Mutations in a minibinder against a Bacteroidota lipocalin-like protein

The target was a lipocalin-like protein from Bacteroidota: MKNIFRLTLSMMVLFTIISCEKKATAPELDGTWELRHVAGIQVPGLDPNFKPGNGNSFKFDGQNFEKYSDGKKVLSGSFTVTPEKDVPLNNRKANYSIKFNNEEKLYMLLSGNKFILFDGVIAADGTESTFEKQ

The starting binder was an 86-residue helical miniprotein: MSVEEKARAIMEGAREAHDRMKAEGREVEQQAILEEMKKLVRKYGVKMSELRKMLEGFYELLKELLGSGINARLVLVEARRVVRRQ

Predicted structure:
């Protein structure tokens, strides 16, 4: 009885530790990140910068996300993040990829209080979008 | 269809979606215009070489319809994504 109880408690603690470590090993995405810059839009004279308060953002909370456009929620669901081995994109090196709602992955570069979301490469008519943590 | 005809049809579709929301007394929603444009870009098989020729016209129309250059830029980003992934 005592050994079985201790083993069961150890297994429950291990599950808790694994859950915490899995949550702790996820990149620090929790919070709200607002759009600051989009490169690769092929319109002459277009300002690529987005002022604070523009309402275009992601909110991450645990394994869930919400996407906002012009201050209104336009998409929500689950996400997963996977480490990547410095994937070269636009003279940058993506360190993660992300899937929204189990859709096709997008490469990302998460660094400090910013992340860049890549949609292909600019040389091949792709874009990169920079978000800043609020 | 020529590039010009495709562009005209897509812009007409975007304006139609906008006008329908206004006629219904609704606030114009950027996402609704975006979804209409994505649908039409797919329908007409718009290639990236064609889309590049349409972007300025689309930007000016979207600025008019959305009242915001910021929001017009975001719609263009999504339209490009659709064409690139075809």
């Amino acid at each position: 009885m005592k050994n079985i109880f201790r083993l069961t408690l150890s297994m429950m603690v291990l599950f808790t530790i694994i859950s915490c470590e899995k949550k702790a090993t996820a990149p620090e995405l929790d919070g709200t990140w607002e759009l600051r810059h989009v490169a690769g839009i092929q319109v002459p004279g277009l300002d690529p910068n987005f002022k604070p308060g523009n309402g275009n953002s992601f909110k991450f909370d645990g394994q869930n996300f919400e996407k906002y456009s012009d201050g209104k929620k336009v998409l929500s669901g689950s996400f997963t993040v996977t480490p990547e081995k410095d994937v070269p994109l636009n003279n940058r090196k993506a360190n993660y990829s992300i899937k929204f709602n189990n859709e096709e992955k997008l490469y990302m570069l998460l660094s400090g209080n910013k992340f860049i979301l890549f949609d292909g490469v600019i040389a091949a008519d792709g874009t990169e979008s920079t978000f800043e943590k609020q | 269809m020529s590039v010009e005809e495709k562009a005209r049809a897509i812009m007409e579709g975007a304006r139609e979606a906008h006008d329908r929301m206004k006629a219904e007394g609704r606030e114009v929603e950027q996402q609704a215009i975006l979804e209409e444009m994505k649908k039409l870009v797919r329908k007409y098989g718009v290639k990236m070489s064609e889309l590049r020729k349409m972007l300025e016209g689309f930007y000016e129309l979207l600025k008019e319809l959305l009242g915001s250059g910021i929001n017009a830029r975001l719609v263009l980003v999504e339209a490009r994504r659709v064409v690139r992934r075809q």

All structures and binding outcomes here were predicted by computation, and none came from an assay.

The site combined strands and loops of the target. Its L35, V38, I41, V43, L46 and F50 offered nonpolar surface, while D119 and D125 formed an acidic region. The binder laid helix 4 across both, with helix 3 alongside target residues Q42 to L46 and D125. A binder loop and helix 2 reached target S69, K72 and V74. Each trial mutated the best design so far, the incumbent, and was compared with it.

Trial 1. I'd call R85H neutral for predicted binding. On helix 4, the arginine had only grazed target L106, whereas the histidine formed a hydrogen bond to target D119. A new hydrogen bond need not bring a net gain, since both partners must give up bonds to water. The starting design remained the incumbent.

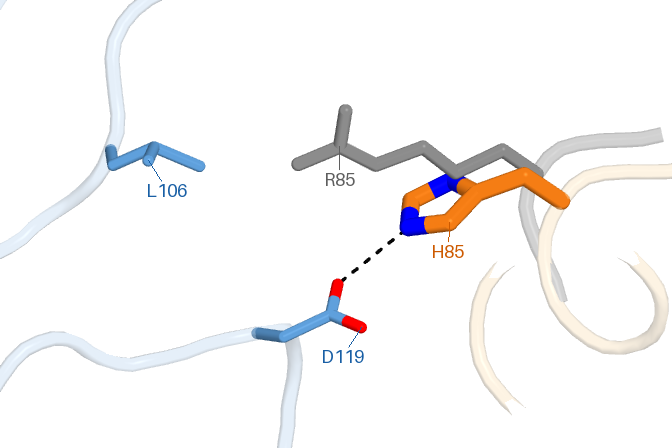
R85H is shown near target L106 and D119, with the old side chain gray, the new one orange and target residues blue. Dashes in these pictures mark polar contacts in a single prediction; the text counts only contacts that most of the models share.

Trial 2. The R80Q variant was predicted to engage the target far more strongly than the incumbent did. This helix 4 arginine had hydrogen-bonded to target Q42 and the backbone of G40 and D125. Glutamine kept those backbone bonds and also reached the backbone of Q42. Elsewhere, binder R52 gained a hydrogen bond to target Q42 and binder R84 settled against target D125, while binder E56 left target P44. The shorter, neutral amide, which can both donate and accept hydrogen bonds, probably fitted these loops better. R80Q was carried forward.

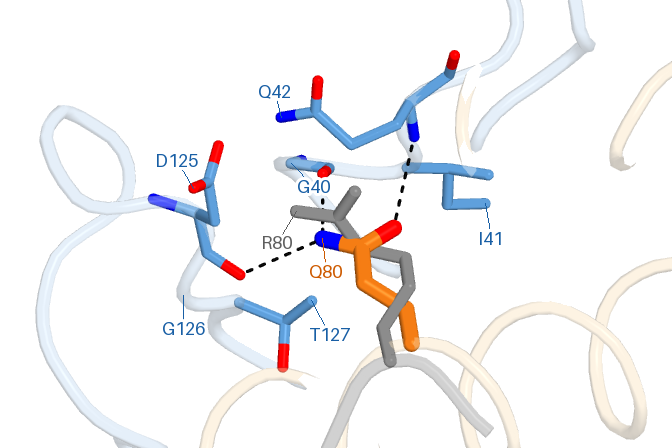
R80Q is shown among target G40, I41, Q42 and D125.

Trial 3. Relative to the incumbent, E27Q did not appreciably alter the predicted association. The glutamate, in a binder loop, had formed a salt bridge with target K72, and glutamine found no lasting partner. That charge pair apparently contributed little. The mutation was not kept.

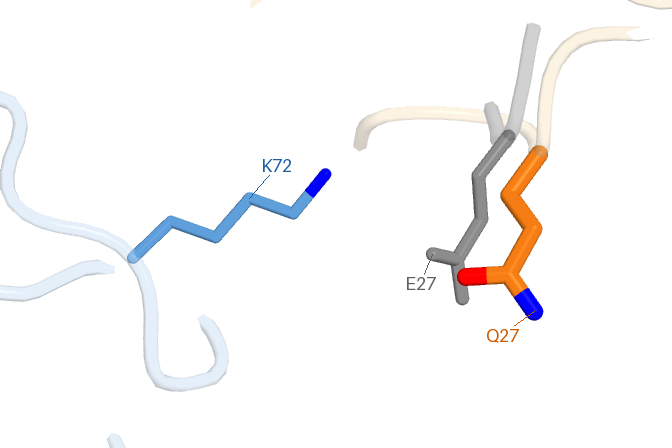
E27Q is shown beside target K72.

Trial 4. I'd call R73K with Q80N neutral for modelled binding. On helix 4, lysine preserved the arginine's hydrogen bonds to the backbone of target D47 and N49, and lay against L46 and F50 instead of L46 and D47. Asparagine, one carbon shorter than glutamine, still bonded to the backbone of target D125 and touched I41, but lost G40 and Q42. Each conservative change may have been harmless, or one may have offset the other. Neither was kept.

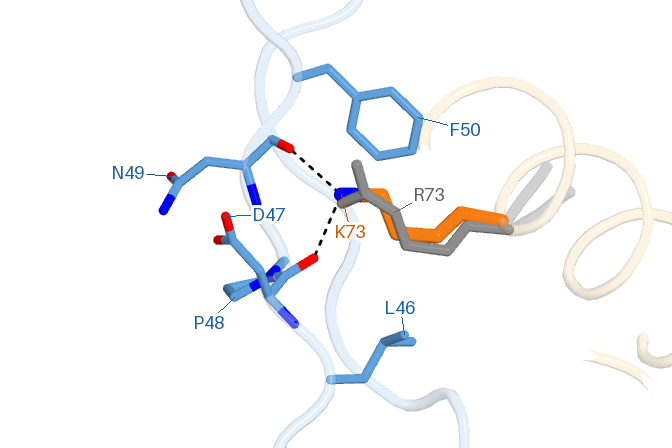
R73K is shown along target residues L46 to F50.

Trial 5. The variant combining E27Q, I70W and R84K was predicted to engage the target far less strongly than the incumbent did. The salt bridge to target K72 disappeared again. On helix 4, tryptophan retained isoleucine's contact with target F50 and added N54, while lysine gave up arginine's salt bridge to target D119 and contact with D125, touching G126 instead. Binder R52 and Q80 also lost hydrogen bonds to target Q42. Since E27Q alone had been neutral, suspicion fell on the bulky tryptophan, the lysine or the combination. All were discarded.

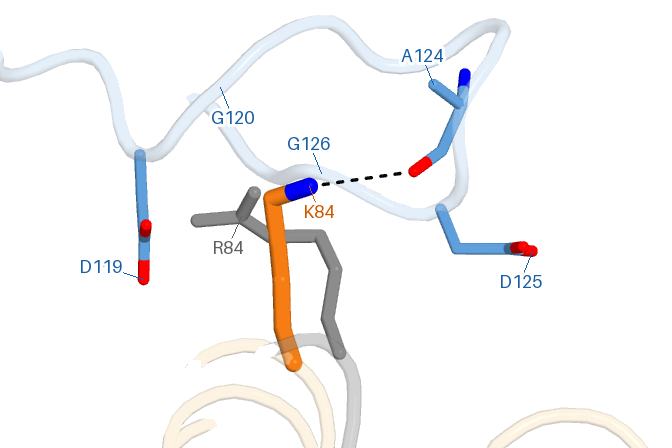
R84K is shown near target D119, D125 and G126.

Trial 6. Relative to the incumbent, L55V left the computed association about the same. This helix 3 leucine had rested against target Q42 and V43, and the smaller valine reached only V43. The contact with Q42 thus seemed dispensable. The incumbent kept L55.

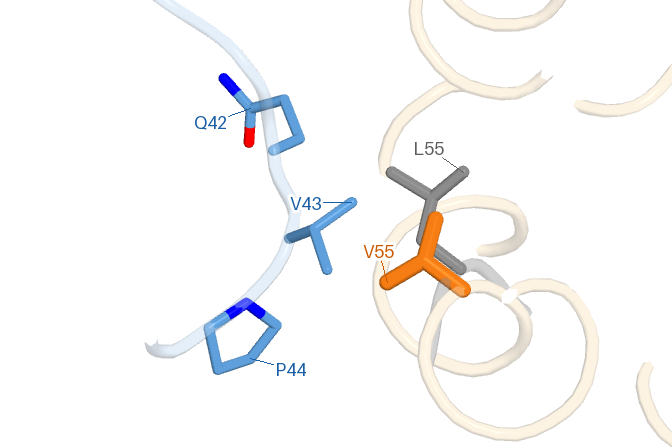
L55V is shown beside target Q42, V43 and P44.

Trial 7. I'd call Q80S a loser for predicted binding, by a wide margin. Serine touched target I41 but made none of glutamine's hydrogen bonds to the backbone of G40, Q42 and D125. Binder R52 lost its bond to target Q42, and binder L55 came away from target Q42 and V43, although binder R73 picked up the target's G40 backbone. Serine was probably too short to bridge the loops. Q80 stayed.

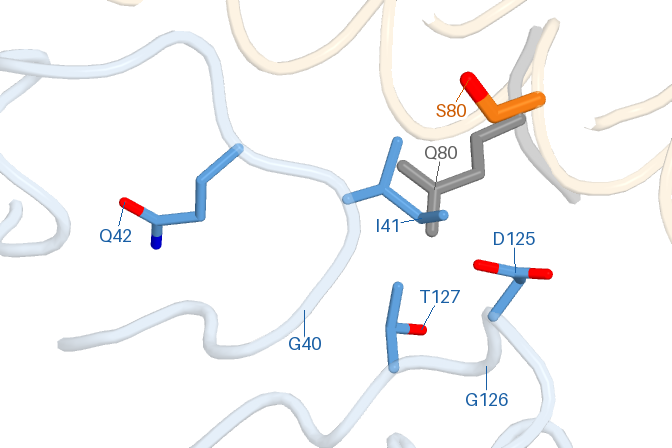
Q80S is shown among target G40, I41, Q42 and D125.

Trial 8. The variant with M48D and R73H was predicted to engage the target more strongly than the incumbent did. Histidine exchanged arginine's backbone hydrogen bonds for a seat among target V38, I41, L46 and F50. On helix 3, aspartate replaced methionine's contact with target D125 by placing like charges close together. Binder E27, Q30 and Q31 also lost their target contacts, while binder E56 and Y59 gained target V43 and binder L76 gained target I41. A compact ring in a nonpolar patch plausibly outweighed the repulsion, though neither mutation was tested alone. Both were carried forward.

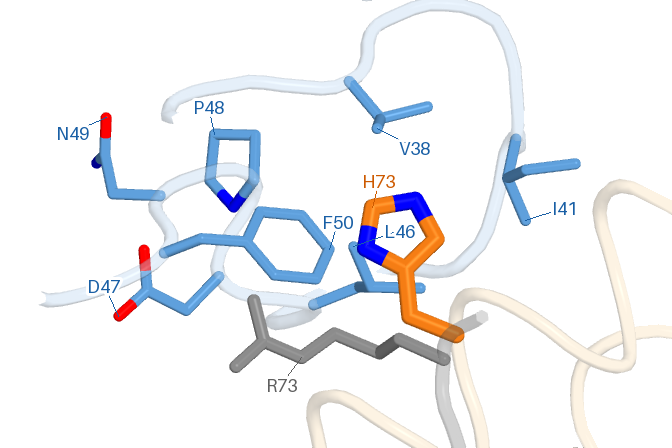
R73H is shown with target V38, I41, L46 and F50.

Trial 9. Relative to the incumbent, R81N made little difference to the modelled association. On helix 4, a salt bridge to target D119 became a hydrogen bond and close contact with the same residue, and binder Q30 regained its bond to target S69. A neutral polar partner for D119 seemed sufficient here. The incumbent retained R81.

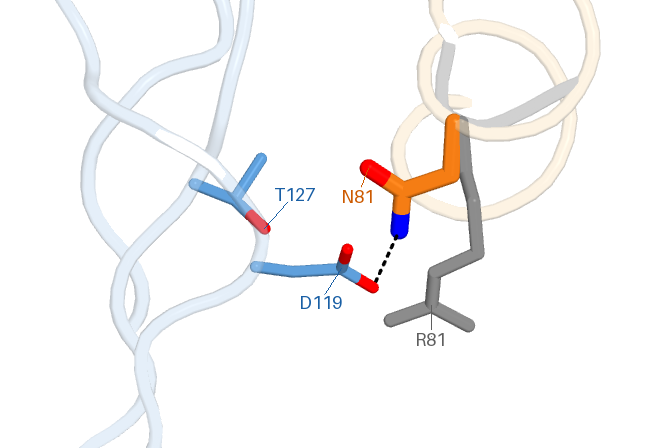
R81N is shown near target D119 and T127.

Trial 10. I'd call L74K with R85V a heavy loser for predicted binding. In the incumbent's helix 4, L74 nestled against target L35, F50 and N56, and R85 by now formed a salt bridge with target D119. The variant could not be placed reliably on the target, so its contacts were unknown. Putting a charge on a largely nonpolar surface was a likely cost, but removing the salt bridge may also have mattered. Neither mutation was kept.

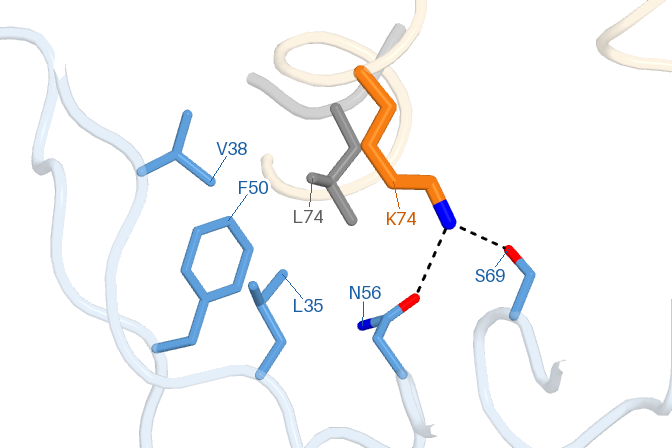
L74K is shown with target L35, V38, F50 and N56.

Trial 11. The variant with I70G and H73L was predicted to engage the target about as strongly as the incumbent did. Glycine surrendered most of isoleucine's contact with target F50. Leucine covered the same target patch as histidine and added P48, consistent with position 73 favoring nonpolar contact without strictly needing a ring. A gain at one position could have hidden a loss at the other. The incumbent stood.

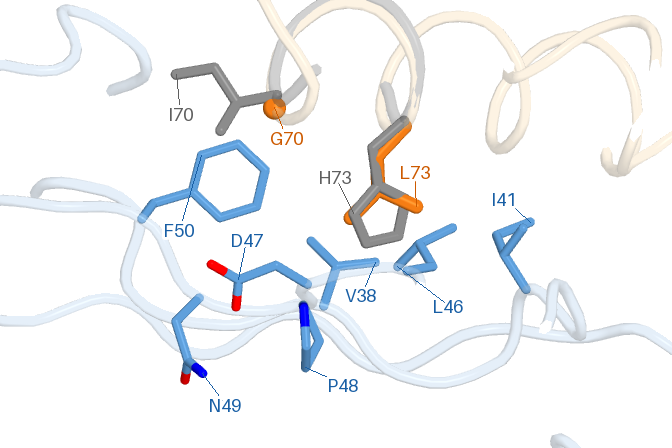
H73L and I70G are shown with target V38, I41, L46, P48 and F50.

Trial 12. Relative to the incumbent, Y59E greatly weakened the predicted association. The helix 3 tyrosine had lain against target V43 and L46, and no trustworthy bound arrangement emerged with glutamate. Replacing a broad aromatic face with a carboxylate probably removed useful packing and left a charge facing hydrocarbon side chains. Y59 stayed.

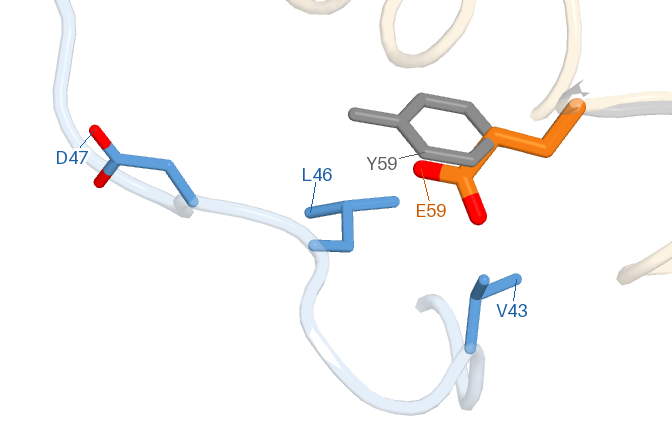
Y59E, overlaid on the earlier design's pose, is shown beside target V43, L46 and D47.

Trial 13. I'd call the combination of E29T, D48M and I70S a winner for predicted binding. In the binder's loop, threonine leaned on target K72, where glutamate had had no stable contact. Restoring methionine replaced the like-charge pairing at target D125 with packing, and serine still touched target F50, as isoleucine had. Binder E27 recovered its salt bridge to target K72, and binder Q30 engaged target S69 and D70. Relief of repulsion was a plausible contributor, but the mutations' effects could not be separated. All three were carried forward.

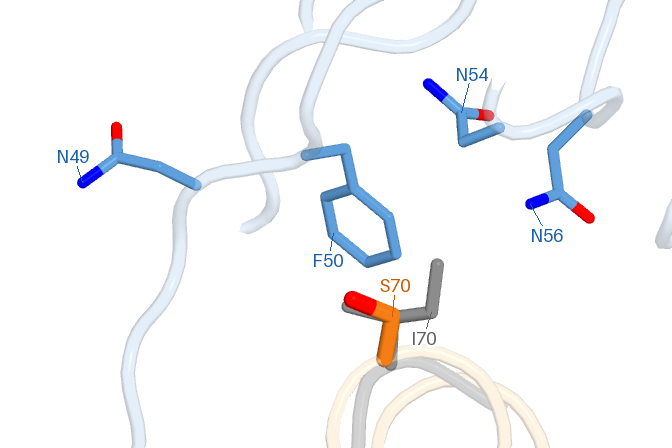
I70S is shown near target N49, F50, N54 and N56.

Trial 14. The variant with Q30E, S70E and N71Q was expected to engage the target about as strongly as the incumbent did. On helix 2, E30 preserved the hydrogen bond to target S69. On helix 4, Q71 preserved the bond to target D70, while E70 stayed against target F50 and added a bond to the backbone of K51. Packing lapsed between binder position 30 and target D70, and between binder T29 and target K72. These polar positions appeared accommodating, and the incumbent stood.

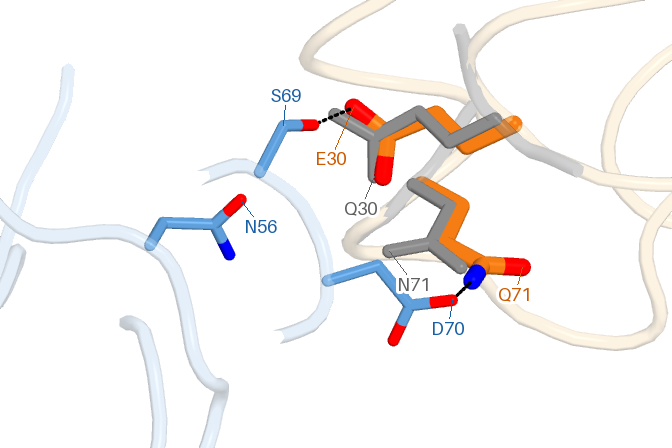
Q30E and N71Q are shown with target N56, S69 and D70.

Trial 15. Relative to the incumbent, R84N left the predicted association essentially unchanged. Arginine had formed a salt bridge with target D119 and touched D125 and G126. Asparagine stayed against target D125 and hydrogen-bonded to the backbone of A124 and D125. Those bonds, which lysine had lacked in trial 5, may have made up for the missing salt bridge. R84 was retained.

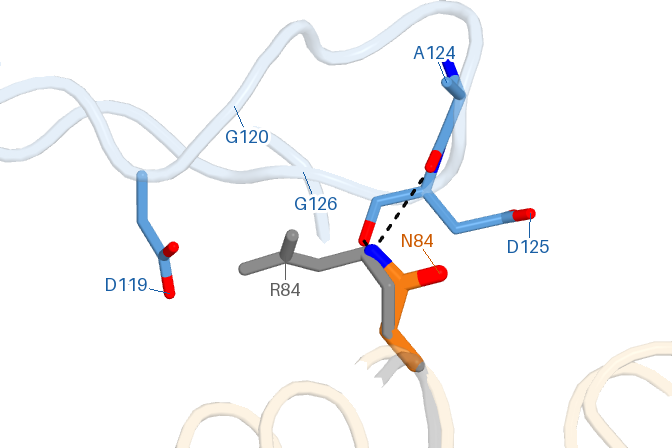
R84N is shown near target D119, A124, D125 and G126.

Trial 16. I'd call E56L neutral for computed binding. The helix 3 glutamate had rested on target V43, whereas leucine only brushed V43 and P44. Extra hydrophobicity presumably offered little without a close fit. The mutation was not kept.

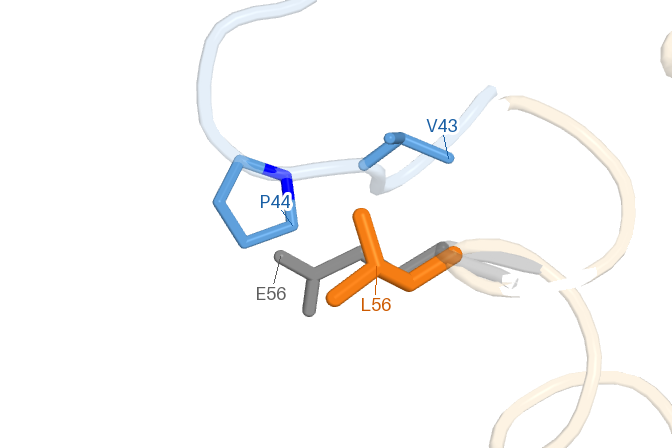
E56L is shown beside target V43 and P44.

Trial 17. The variant with M48P and S70P was predicted to engage the target about as strongly as the incumbent did. Binder P48 lost most of methionine's contact with target D125, while binder P70 maintained serine's contact with target F50. Proline often disrupts helices, but both positions lay toward the start of theirs, where it is more easily accommodated. Neither mutation was kept.

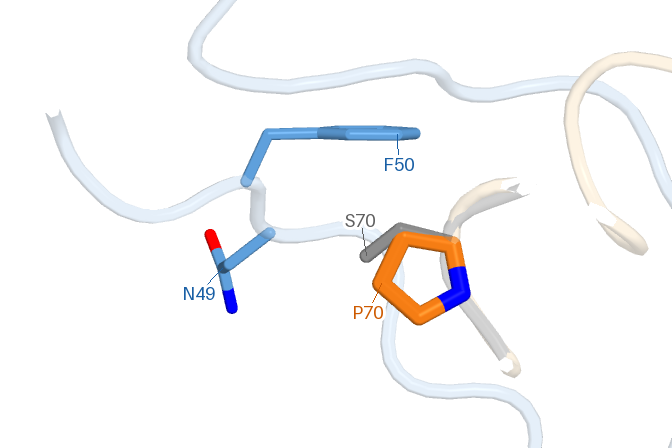
S70P is shown beside target N49 and F50.

The best design overall came from trial 13. It differed from the start by E29T, I70S, R73H and R80Q, and was predicted to bind far better.

Its sequence was: MSVEEKARAIMEGAREAHDRMKAEGREVTQQAILEEMKKLVRKYGVKMSELRKMLEGFYELLKELLGSGSNAHLVLVEAQRVVRRQ

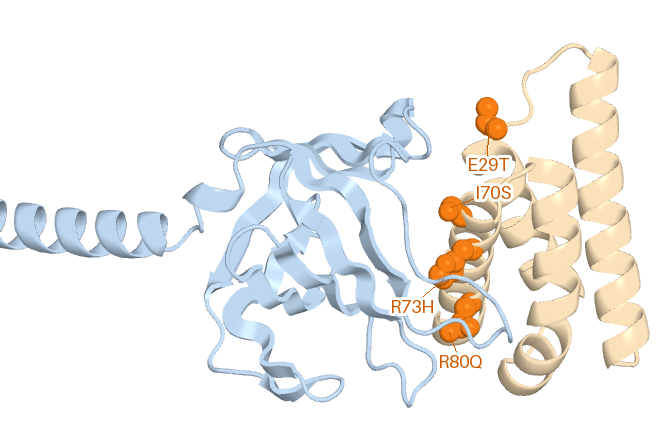
The final complex is shown with the target pale blue, the binder pale orange and the side chains that differ from the start as orange spheres.

Taken together, the predictions favored a binder whose helix 4 combined backbone hydrogen bonding with nonpolar packing. The clearest preference was glutamine at binder position 80, bridging the backbone of target G40 and D125. Arginine and serine both fared far worse there, while asparagine was tolerated alongside R73K. The target's nonpolar surface was well served by aromatic Y59 on the binder's helix 3 and, judging from combined mutations, by leucine at 74 and histidine or leucine at 73.

Facing target D119 and D125, binder positions 81 and 84 each accepted arginine or a hydrogen-bonding asparagine, and position 85 accepted arginine or histidine. Binder positions 27, 55 and 56 were indifferent to the single mutations tried, and position 70 accommodated several side chains. The predictions argued most directly against glutamate at 59 and serine at 80. They also disfavored L74K with R85V, and the combination containing I70W and R84K, without settling which member of either was responsible.